The target is a bacterial DNA-binding transcriptional regulator of the MarR family.

Target sequence: MTVVLYSTILYSMEVEEIKTYGGFLISQIKQLQGRAFEKMLKESGIDAFNGAQGRILYVLWERESLTISEIGHLTSLAKTTLTGMLDRMEESGLVERTADKKNRRQVIISITDKARRYKEEYDSVSERMNELFYKGFKKEEVDVFEDMLRHIIGNLEE

Starting minibinder sequence: GDERLDQAMELFADRLEEFAQENGEEKGLSEEQIFSFARIVFGSAIDAVRAGGDEDEIQEIYEDLAMYVPGVASFEEFLATAKKAAQ

Here is the predicted structure of the unmutated complex.
């Protein structure tokens, strides 16, 4: 009886004292950023791919080709999600698959000329998004914010 | 648009209110914050469906709702609602 009462009281106090909103706010930012970016893609006339597919193209534009595993690591997408997205992107002529000559069980994803032509327009949309995201911040504030985010990422990767 | 999102939110309004009453103080979230968050997530799903997103893309959006406002909607309900609202 007494032990149960103390445990309930201590639990209540601990929950109240640990209330922070960082994770909740990050989730809101993720969702709102995604919506704004989709709108900007549409306004820019990019209808060849959506924002999620754009994340895949972003890493491919810099590297020309990657394995599925490498794309998953760079985008933090689950393999099942990534495989489905790549199927649709291949059907749309944005990427192509070939067998890895060094490891035939691995598939190489390569960007196509069609997708390559969107890079400059996509970069323009990304710049617009970045301007909206950091509107009202000084450079020094952005640097501190990003350092804090990297610290949190490091904590979560341990 | 907004009208379709409003209709979607109405379908879950009672459940969101119940969640807020039962869990809001414990999680440090007001009813207003819970409703606002749910509205953002449903809006994101509707936008994603309209942009040609598939079920896996909608599931990644849903995960944030399941994390912070669990038990209000199943993924199946969420997906069906987003698809209907996107029409």
């Amino acid at each position: 009886m007494t032990v149960v009462l103390y445990s309930t009281i201590l639990y209540s106090m601990e929950v109240e004292e640990i209330k922070t909103y960082g994770g909740f706010l990050i989730s809101q930012i993720k969702q709102l950023q995604g919506r704004a970016f989709e709108k900007m893609l549409k306004e820019s006339g990019i209808d060849a791919f959506n924002g999620a597919q754009g994340r895949i193209l972003y890493v491919l534009w810099e590297r020309e080709s990657l394995t599925i595993s490498e794309i998953g690591h760079l985008t933090s997408l689950a393999k099942t999600t990534l495989t489905g997205m790549l199927d649709r992107m291949e059907e749309s002529g944005l990427v192509e698959r070939t067998a890895d000559k060094k490891n035939r069980r691995q598939v190489i994803i390569s960007i196509t000329d069609k997708a390559r032509r969107y890079k400059e327009e996509y970069d323009s949309v990304s710049e617009r998004m970045n301007e909206l995201f950091y509107k009202g911040f000084k450079k020094e504030e952005v640097d501190v914010f990003e350092d804090m985010l990297r610290h949190i990422i490091g904590n979560l990767e341990e | 648009g907004d009208e379709r999102l409003d209709q979607a939110m109405e379908l879950f309004a009672d459940r969101l209110e119940e969640f807020a009453q039962e869990n809001g103080e414990e999680k440090g979230l007001s009813e207003e914050q819970i409703f606002s968050f749910a509205r953002i997530v449903f809006g994101s799903a509707i936008d994603a469906v309209r942009a040609g997103g598939d079920e896996d893309e909608i599931q990644e959006i849903y995960e944030d709702l399941a994390m912070y406002v669990p038990g209000v909607a199943s993924f199946e309900e969420f997906l069906a609602t987003a698809k209907k609202a996107a029409q």

All structures and binding effects described here were computed rather than measured, so they may be mistaken.

The first variant was A51H, in helix 2 of the binder, where the original alanine rested against the target's Glu38. Predicted binding was weaker than for the starting design. The histidine lay against target Lys42 instead of Glu38, which suggests that the larger side chain could not settle into the space the methyl group had occupied. The starting design remained the parent sequence.

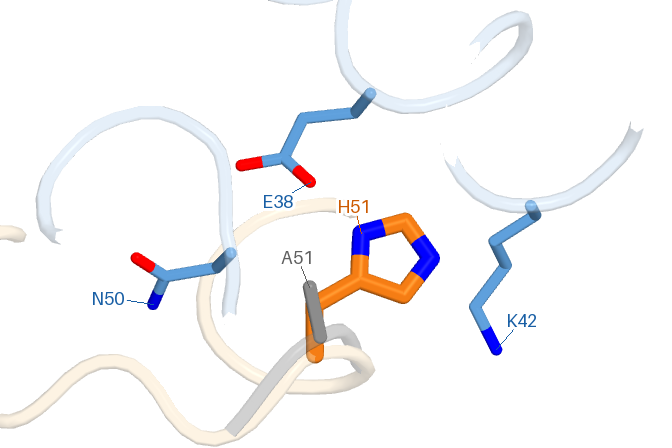
Close-up of A51H with target Glu38, Lys42 and Asn50, showing the old side chain in gray, the new one in orange and the target residues in blue. Throughout, dashed lines are the polar contacts of just the one model drawn; the description keeps to bonds found in a majority of the models.

E25R reversed a charge in binder helix 1, at a glutamate that only brushed the target's Lys19. Predicted binding was essentially unchanged. The arginine made the same marginal contact, and the indifference to charge implies that this side chain contributed little to the interface. The substitution was not kept.

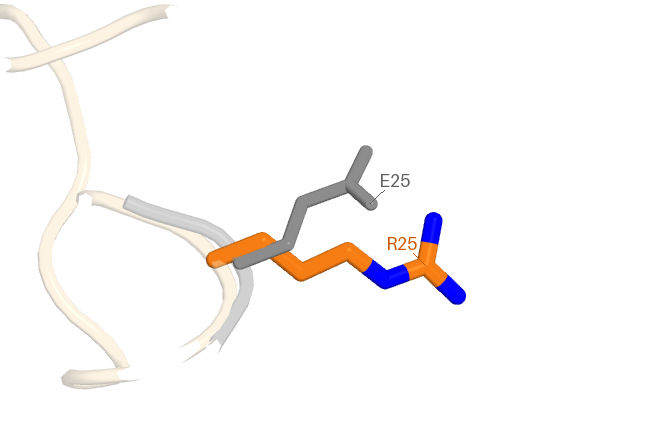
Close-up of E25R, with no target residue near enough to be drawn.

In helix 3, D64Y replaced an aspartate that lay against target Ser27, formed a salt bridge with Lys30 and hydrogen-bonded to Gln31. This was predicted to destabilize the complex severely. The variant could not be placed reliably on the target, so nothing firm can be said about the tyrosine's contacts. A neutral aromatic ring cannot form a salt bridge, though, and losing the compact carboxylate was the likely problem. Asp64 stayed.

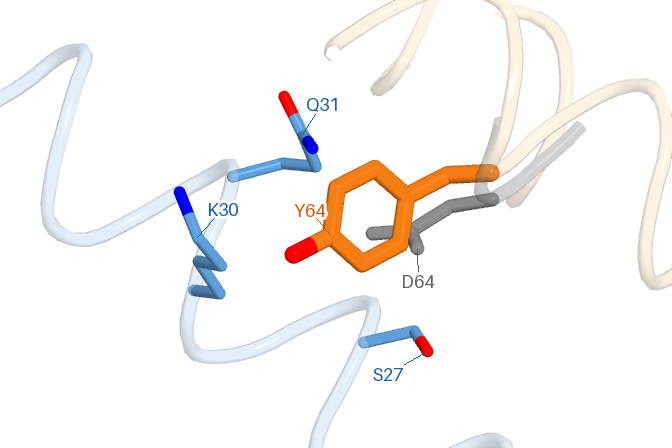
Close-up of D64Y with target Ser27, Lys30 and Gln31.

I61T also fell in helix 3, where the isoleucine hydrogen-bonded through its backbone to the target's Gln31. The variant had weaker predicted binding and was dropped. Thr61 made only glancing contact with Gln31. A side chain can matter even when the backbone makes the bond: the hydrophobic isoleucine may have helped hold this part of the helix in position, a job less suited to a polar residue.

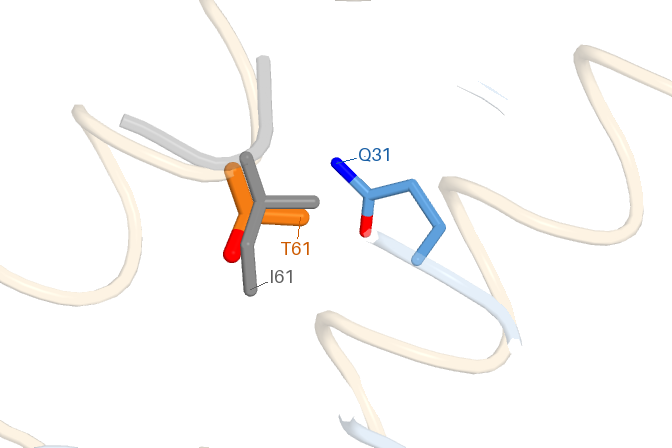
Close-up of I61T with target Gln31.

A51L put a leucine in place of the binder alanine that touched target Glu38. It was predicted to destabilize the complex, and the parent sequence was retained. The modelled arrangement was too uncertain to assign contacts to the leucine. Since both a polar ring and a nonpolar branched chain had fared worse than alanine, size seemed a more likely explanation than polarity.

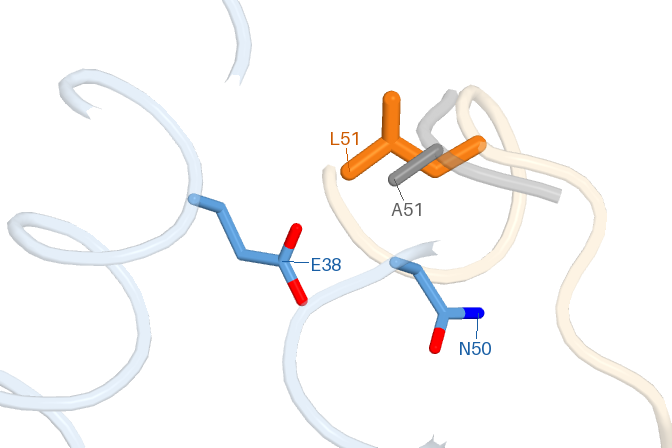
Close-up of A51L with target Glu38 and Asn50.

K27M changed a lysine in binder helix 1 that had no consistent contact with the target. Predicted binding was stronger. The methionine only grazed target Lys19 and Tyr21, too little contact to explain the gain clearly. Removing a positive charge near Lys19 may have helped, as may offering a nonpolar side chain near the tyrosine ring. The K27M variant became the parent sequence.

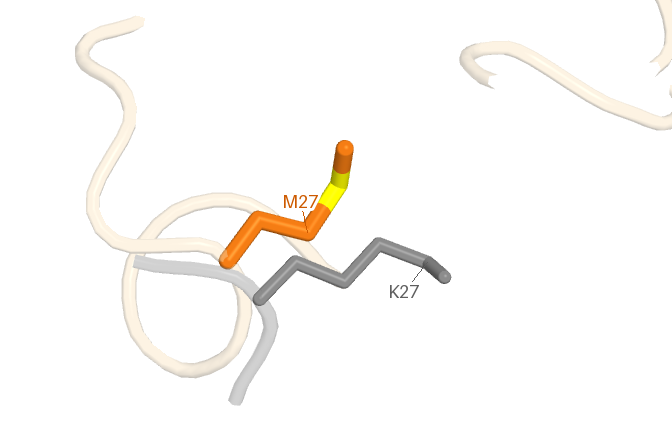
Close-up of K27M, with no target residue close enough to be shown.

D64N swapped the binder's carboxylate for an amide. In the parent sequence, Asp64 sat against target Ser27, hydrogen-bonded to Ser27 and Gln31, and paired with Lys30. Predicted binding was much weaker, and the substitution was discarded. No dependable binding geometry emerged for this variant. Asparagine is almost the same size as aspartate and can still form hydrogen bonds, so the comparison pointed to the negative charge, and presumably its pairing with Lys30, as the important feature.

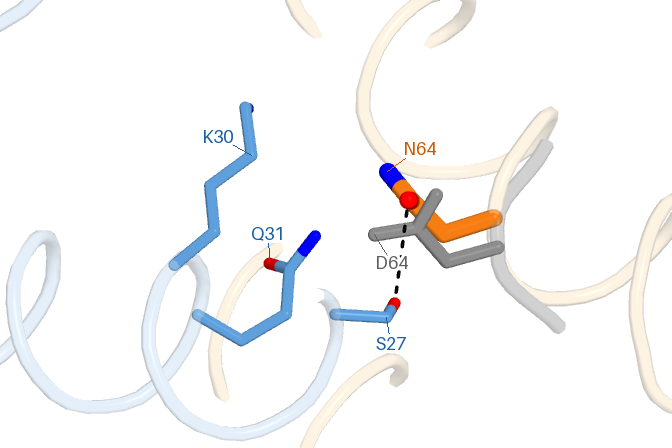
Close-up of D64N with target Ser27, Lys30 and Gln31.

Farther along helix 3, Y68W replaced a tyrosine that lay over target Gly23, Phe24 and Ser27 and hydrogen-bonded to the backbone of Gly23 and Phe24. The substitution was predicted to stabilize the complex. The tryptophan gave up those backbone bonds, but it stayed against Gly23 and Phe24 and formed a hydrogen bond with Ser27. A glycine leaves a flat, exposed patch on a helix, and the broad indole probably covered that patch and the neighboring phenylalanine better while still supplying a hydrogen bond donor. Y68W joined K27M in the parent sequence.

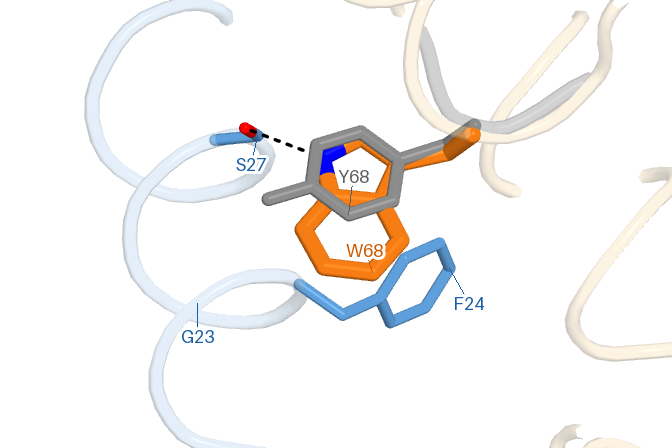
Close-up of Y68W with target Gly23, Phe24 and Ser27.

G43A added a methyl group in binder helix 2, where the glycine was just within reach of the target's Arg35. The predicted stability of the complex stayed about the same. Ala43 made fuller contact with Arg35, and binder Glu60 gained a backbone hydrogen bond to target Lys30. There was apparently room for a methyl group, but the extra contacts brought no clear benefit, and the glycine was kept.

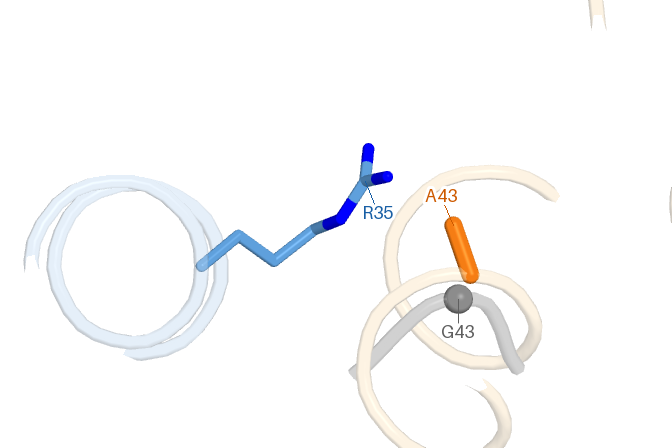
Close-up of G43A with target Arg35.

Back in helix 1, E26W replaced a glutamate that made only faint contact with target Lys19 in the parent sequence. Predicted binding was weaker. The tryptophan likewise did no more than skim Lys19, so the contacts did not account for the decline. Possibly the binder lost a useful long-range attraction to the lysine while gaining a large hydrophobic group with nothing to bury it against. The variant was set aside.

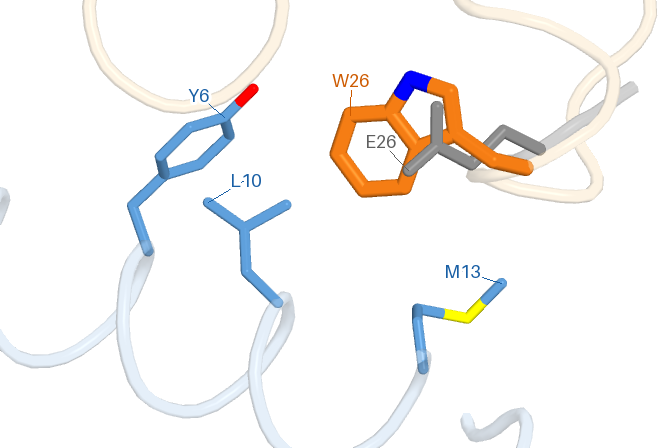
Close-up of E26W with target Tyr6, Leu10 and Met13.

E25D shortened the neighboring binder glutamate, whose backbone was hydrogen-bonded to target Lys19 in the current parent sequence. This made no appreciable difference to predicted binding. The aspartate kept the same bond, as might be expected for an interaction made through the main chain. Together with E25R, the result suggested that neither length nor charge mattered much at this position. The parent sequence was left as it was.

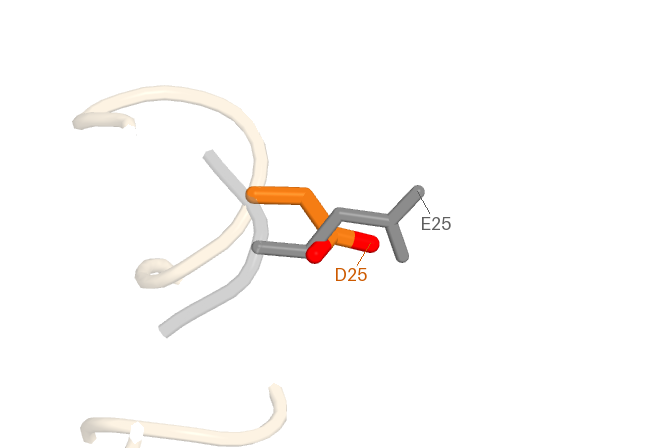
Close-up of E25D, with no target residue within drawing distance.

G43I placed a branched hydrophobic residue at the helix 2 glycine that lightly touched target Arg35. The variant was predicted to destabilize the complex greatly and was not carried forward. Ile43 pressed against Arg35, while elsewhere binder Asp64 lost its hydrogen bond to target Ser27. Given that alanine had been tolerated, the isoleucine was probably too bulky and shifted the binder enough to disturb a contact on another helix. Its β-branched shape may have made the fit harder still.

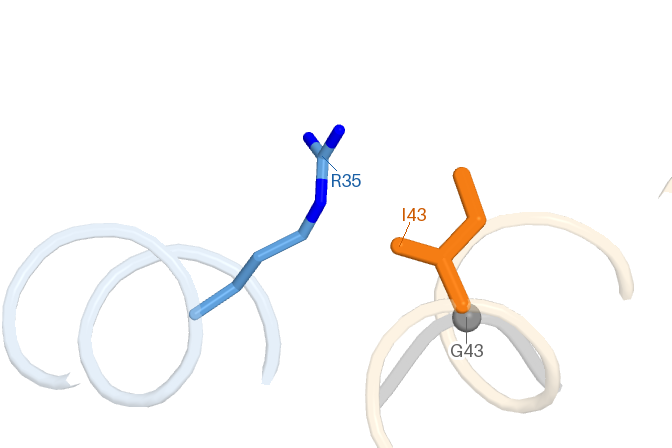
Close-up of G43I with target Arg35.

With D64T, a small hydroxyl-bearing residue replaced the binder aspartate that bonded to target Ser27, Lys30 and Gln31. Predicted binding fell sharply, so the aspartate was retained. The threonine touched Gln31 and hydrogen-bonded to it, but the links to Ser27 and Lys30 were gone. Binder Val41 also lost its contact with Gln31, and Ile61 lost its backbone bond to the same residue. Tyrosine, asparagine and threonine all lack the negative charge, which supported the idea that the carboxylate organized this whole group of interactions.

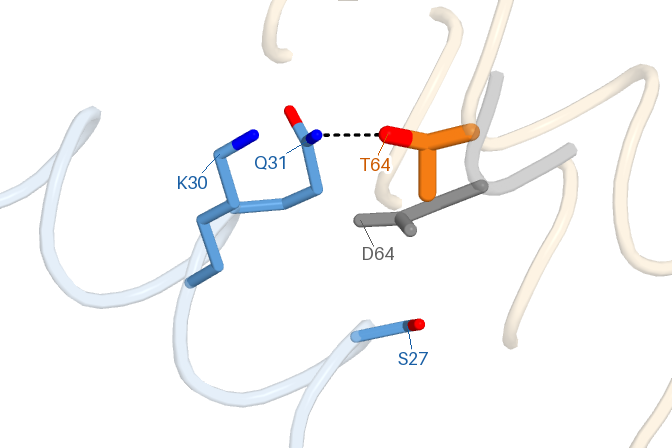
Close-up of D64T with target Ser27, Lys30 and Gln31.

I61Q introduced a flexible amide side chain at the helix 3 isoleucine whose backbone bonded to target Gln31. The complex was predicted to be less stable, and the substitution was not adopted. Gln61 lay against Gln31 but did not keep the backbone hydrogen bond. As with threonine, a polar side chain seemed a poor stand-in for the isoleucine, even though this one was long enough to make direct contact with the target.

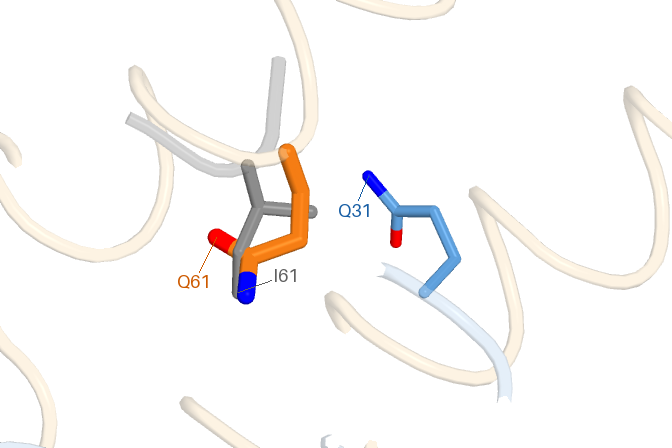
Close-up of I61Q with target Gln31.

G53L lay in the binder loop between helices 2 and 3, where the glycine made a slight contact with the target's Asn50. Predicted binding was far weaker. The leucine sat against Asn50, but binder Glu57 lost its hydrogen bond to that residue and Asp56 lost its contact with target Thr81. A purely aliphatic side chain has no way to hydrogen-bond in these polar surroundings, so it probably disrupted existing interactions without adequately replacing them. The parent sequence did not change.

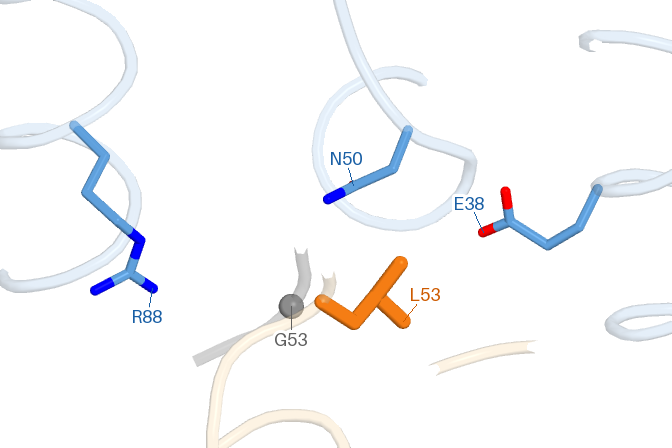
Close-up of G53L with target Glu38, Asn50 and Arg88.

G53Y put an aromatic residue at that same loop glycine on the edge of target Asn50. This substitution was predicted to stabilize the complex. The tyrosine lay against target Glu38, Asn50 and Ala52, and it hydrogen-bonded to Glu38 and to the backbone of Ala52. Binder Ala51 also gained a backbone hydrogen bond to Asn50, although Glu57 lost its own bond to that residue.

The Glu57 bond had disappeared with leucine too, so its loss alone was unlikely to explain the leucine result, and bulk as such was evidently acceptable. The difference was probably that tyrosine combined a flat ring with a hydroxyl able to satisfy polar groups on the target. G53Y was added to the parent sequence alongside K27M and Y68W.

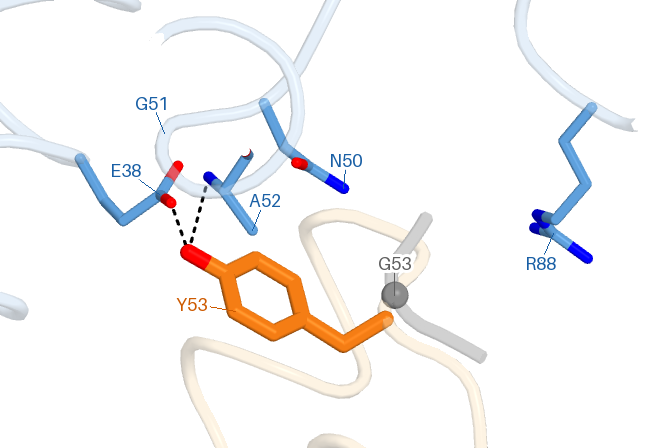
Close-up of G53Y with target Glu38, Asn50, Gly51, Ala52 and Arg88.

I61R brought a long, positively charged side chain to the binder position where isoleucine made its backbone bond to target Gln31. Predicted binding was weaker, and the isoleucine stayed. Arg61 preserved the backbone bond and added contact with Gln31, but binder Glu57 no longer touched target Met85. Keeping the hydrogen bond was therefore not enough. Threonine, glutamine and arginine are all more polar than isoleucine, so its hydrophobic shape was probably what supported the local fit.

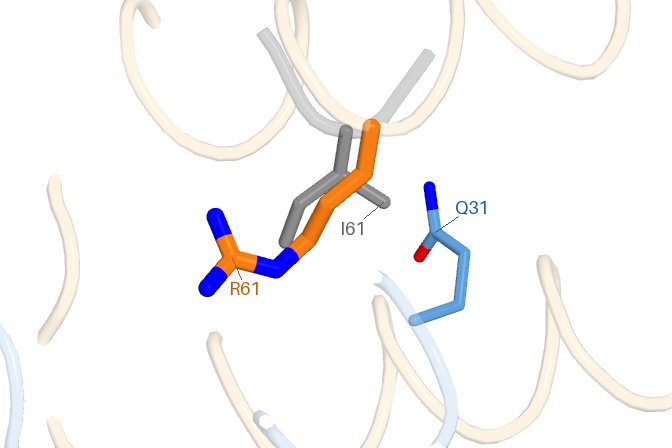
Close-up of I61R with target Gln31.

S44D changed a serine in binder helix 2 that hydrogen-bonded to both the backbone and the side chain of target Gln31 and lay against Gln31 and Arg35. It was predicted to destabilize the complex strongly and was not kept. The aspartate still touched Gln31 and Arg35, but it lost the hydrogen bonds and formed no salt bridge with the arginine. Binder Ala51 also lost its backbone bond to Asn50, and Asp64 its bond to Ser27.

New interactions appeared between the binder's Gly43 backbone and target Arg35, and between binder Glu60 and target Thr81, but they did not compensate. A serine hydroxyl can donate a hydrogen bond to a backbone carbonyl, whereas a charged carboxylate cannot. The aspartate probably left an unsatisfied charge in the middle of the interface.

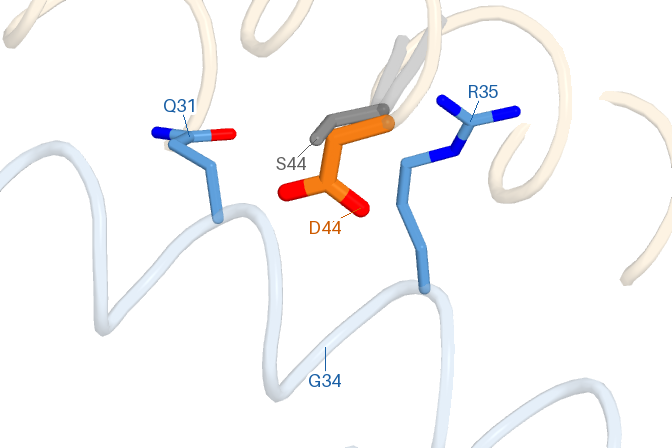
Close-up of S44D with target Gln31, Gly34 and Arg35.

The best design overall was K27M/G53Y/Y68W. Its predicted binding was much stronger than that of the starting design, and its interface was modelled with confidence.

Final sequence: GDERLDQAMELFADRLEEFAQENGEEMGLSEEQIFSFARIVFGSAIDAVRAGYDEDEIQEIYEDLAMWVPGVASFEEFLATAKKAAQ

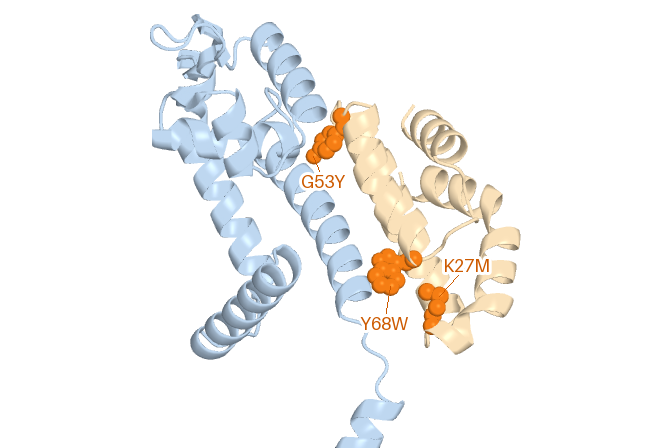
The whole final complex, with the target in pale blue, the binder in pale orange and the side chains that differ from the starting design as orange spheres.

For this target, the predictions favored a binder laid along the helix that carries Gly23 through Glu38, with a precise polar center around target Gln31. That center called for a small hydroxyl at binder position 44 and a carboxylate at position 64 to engage Ser27, Lys30 and Gln31, with the hydrophobic Ile61 alongside. Binder Leu29, Phe37, Ile40 and Val41 supplied nonpolar contact along the target from Tyr21 to Leu32, and Asp47 paired with Arg35, although none of these was varied.

On either side of the center, the predictions favored aromatic residues that can also hydrogen-bond: tryptophan at binder position 68 over target Gly23 and Phe24, and tyrosine at position 53 against Glu38, Asn50 and Ala52. Methionine was preferred to lysine at binder position 27, for less obvious reasons, while position 25 tolerated either charge. The changes to avoid, by these predictions, were removing the charge at 64, putting aspartate at 44, making 61 polar, going larger than alanine at 43 or 51, and introducing leucine at 53 or tryptophan at 26.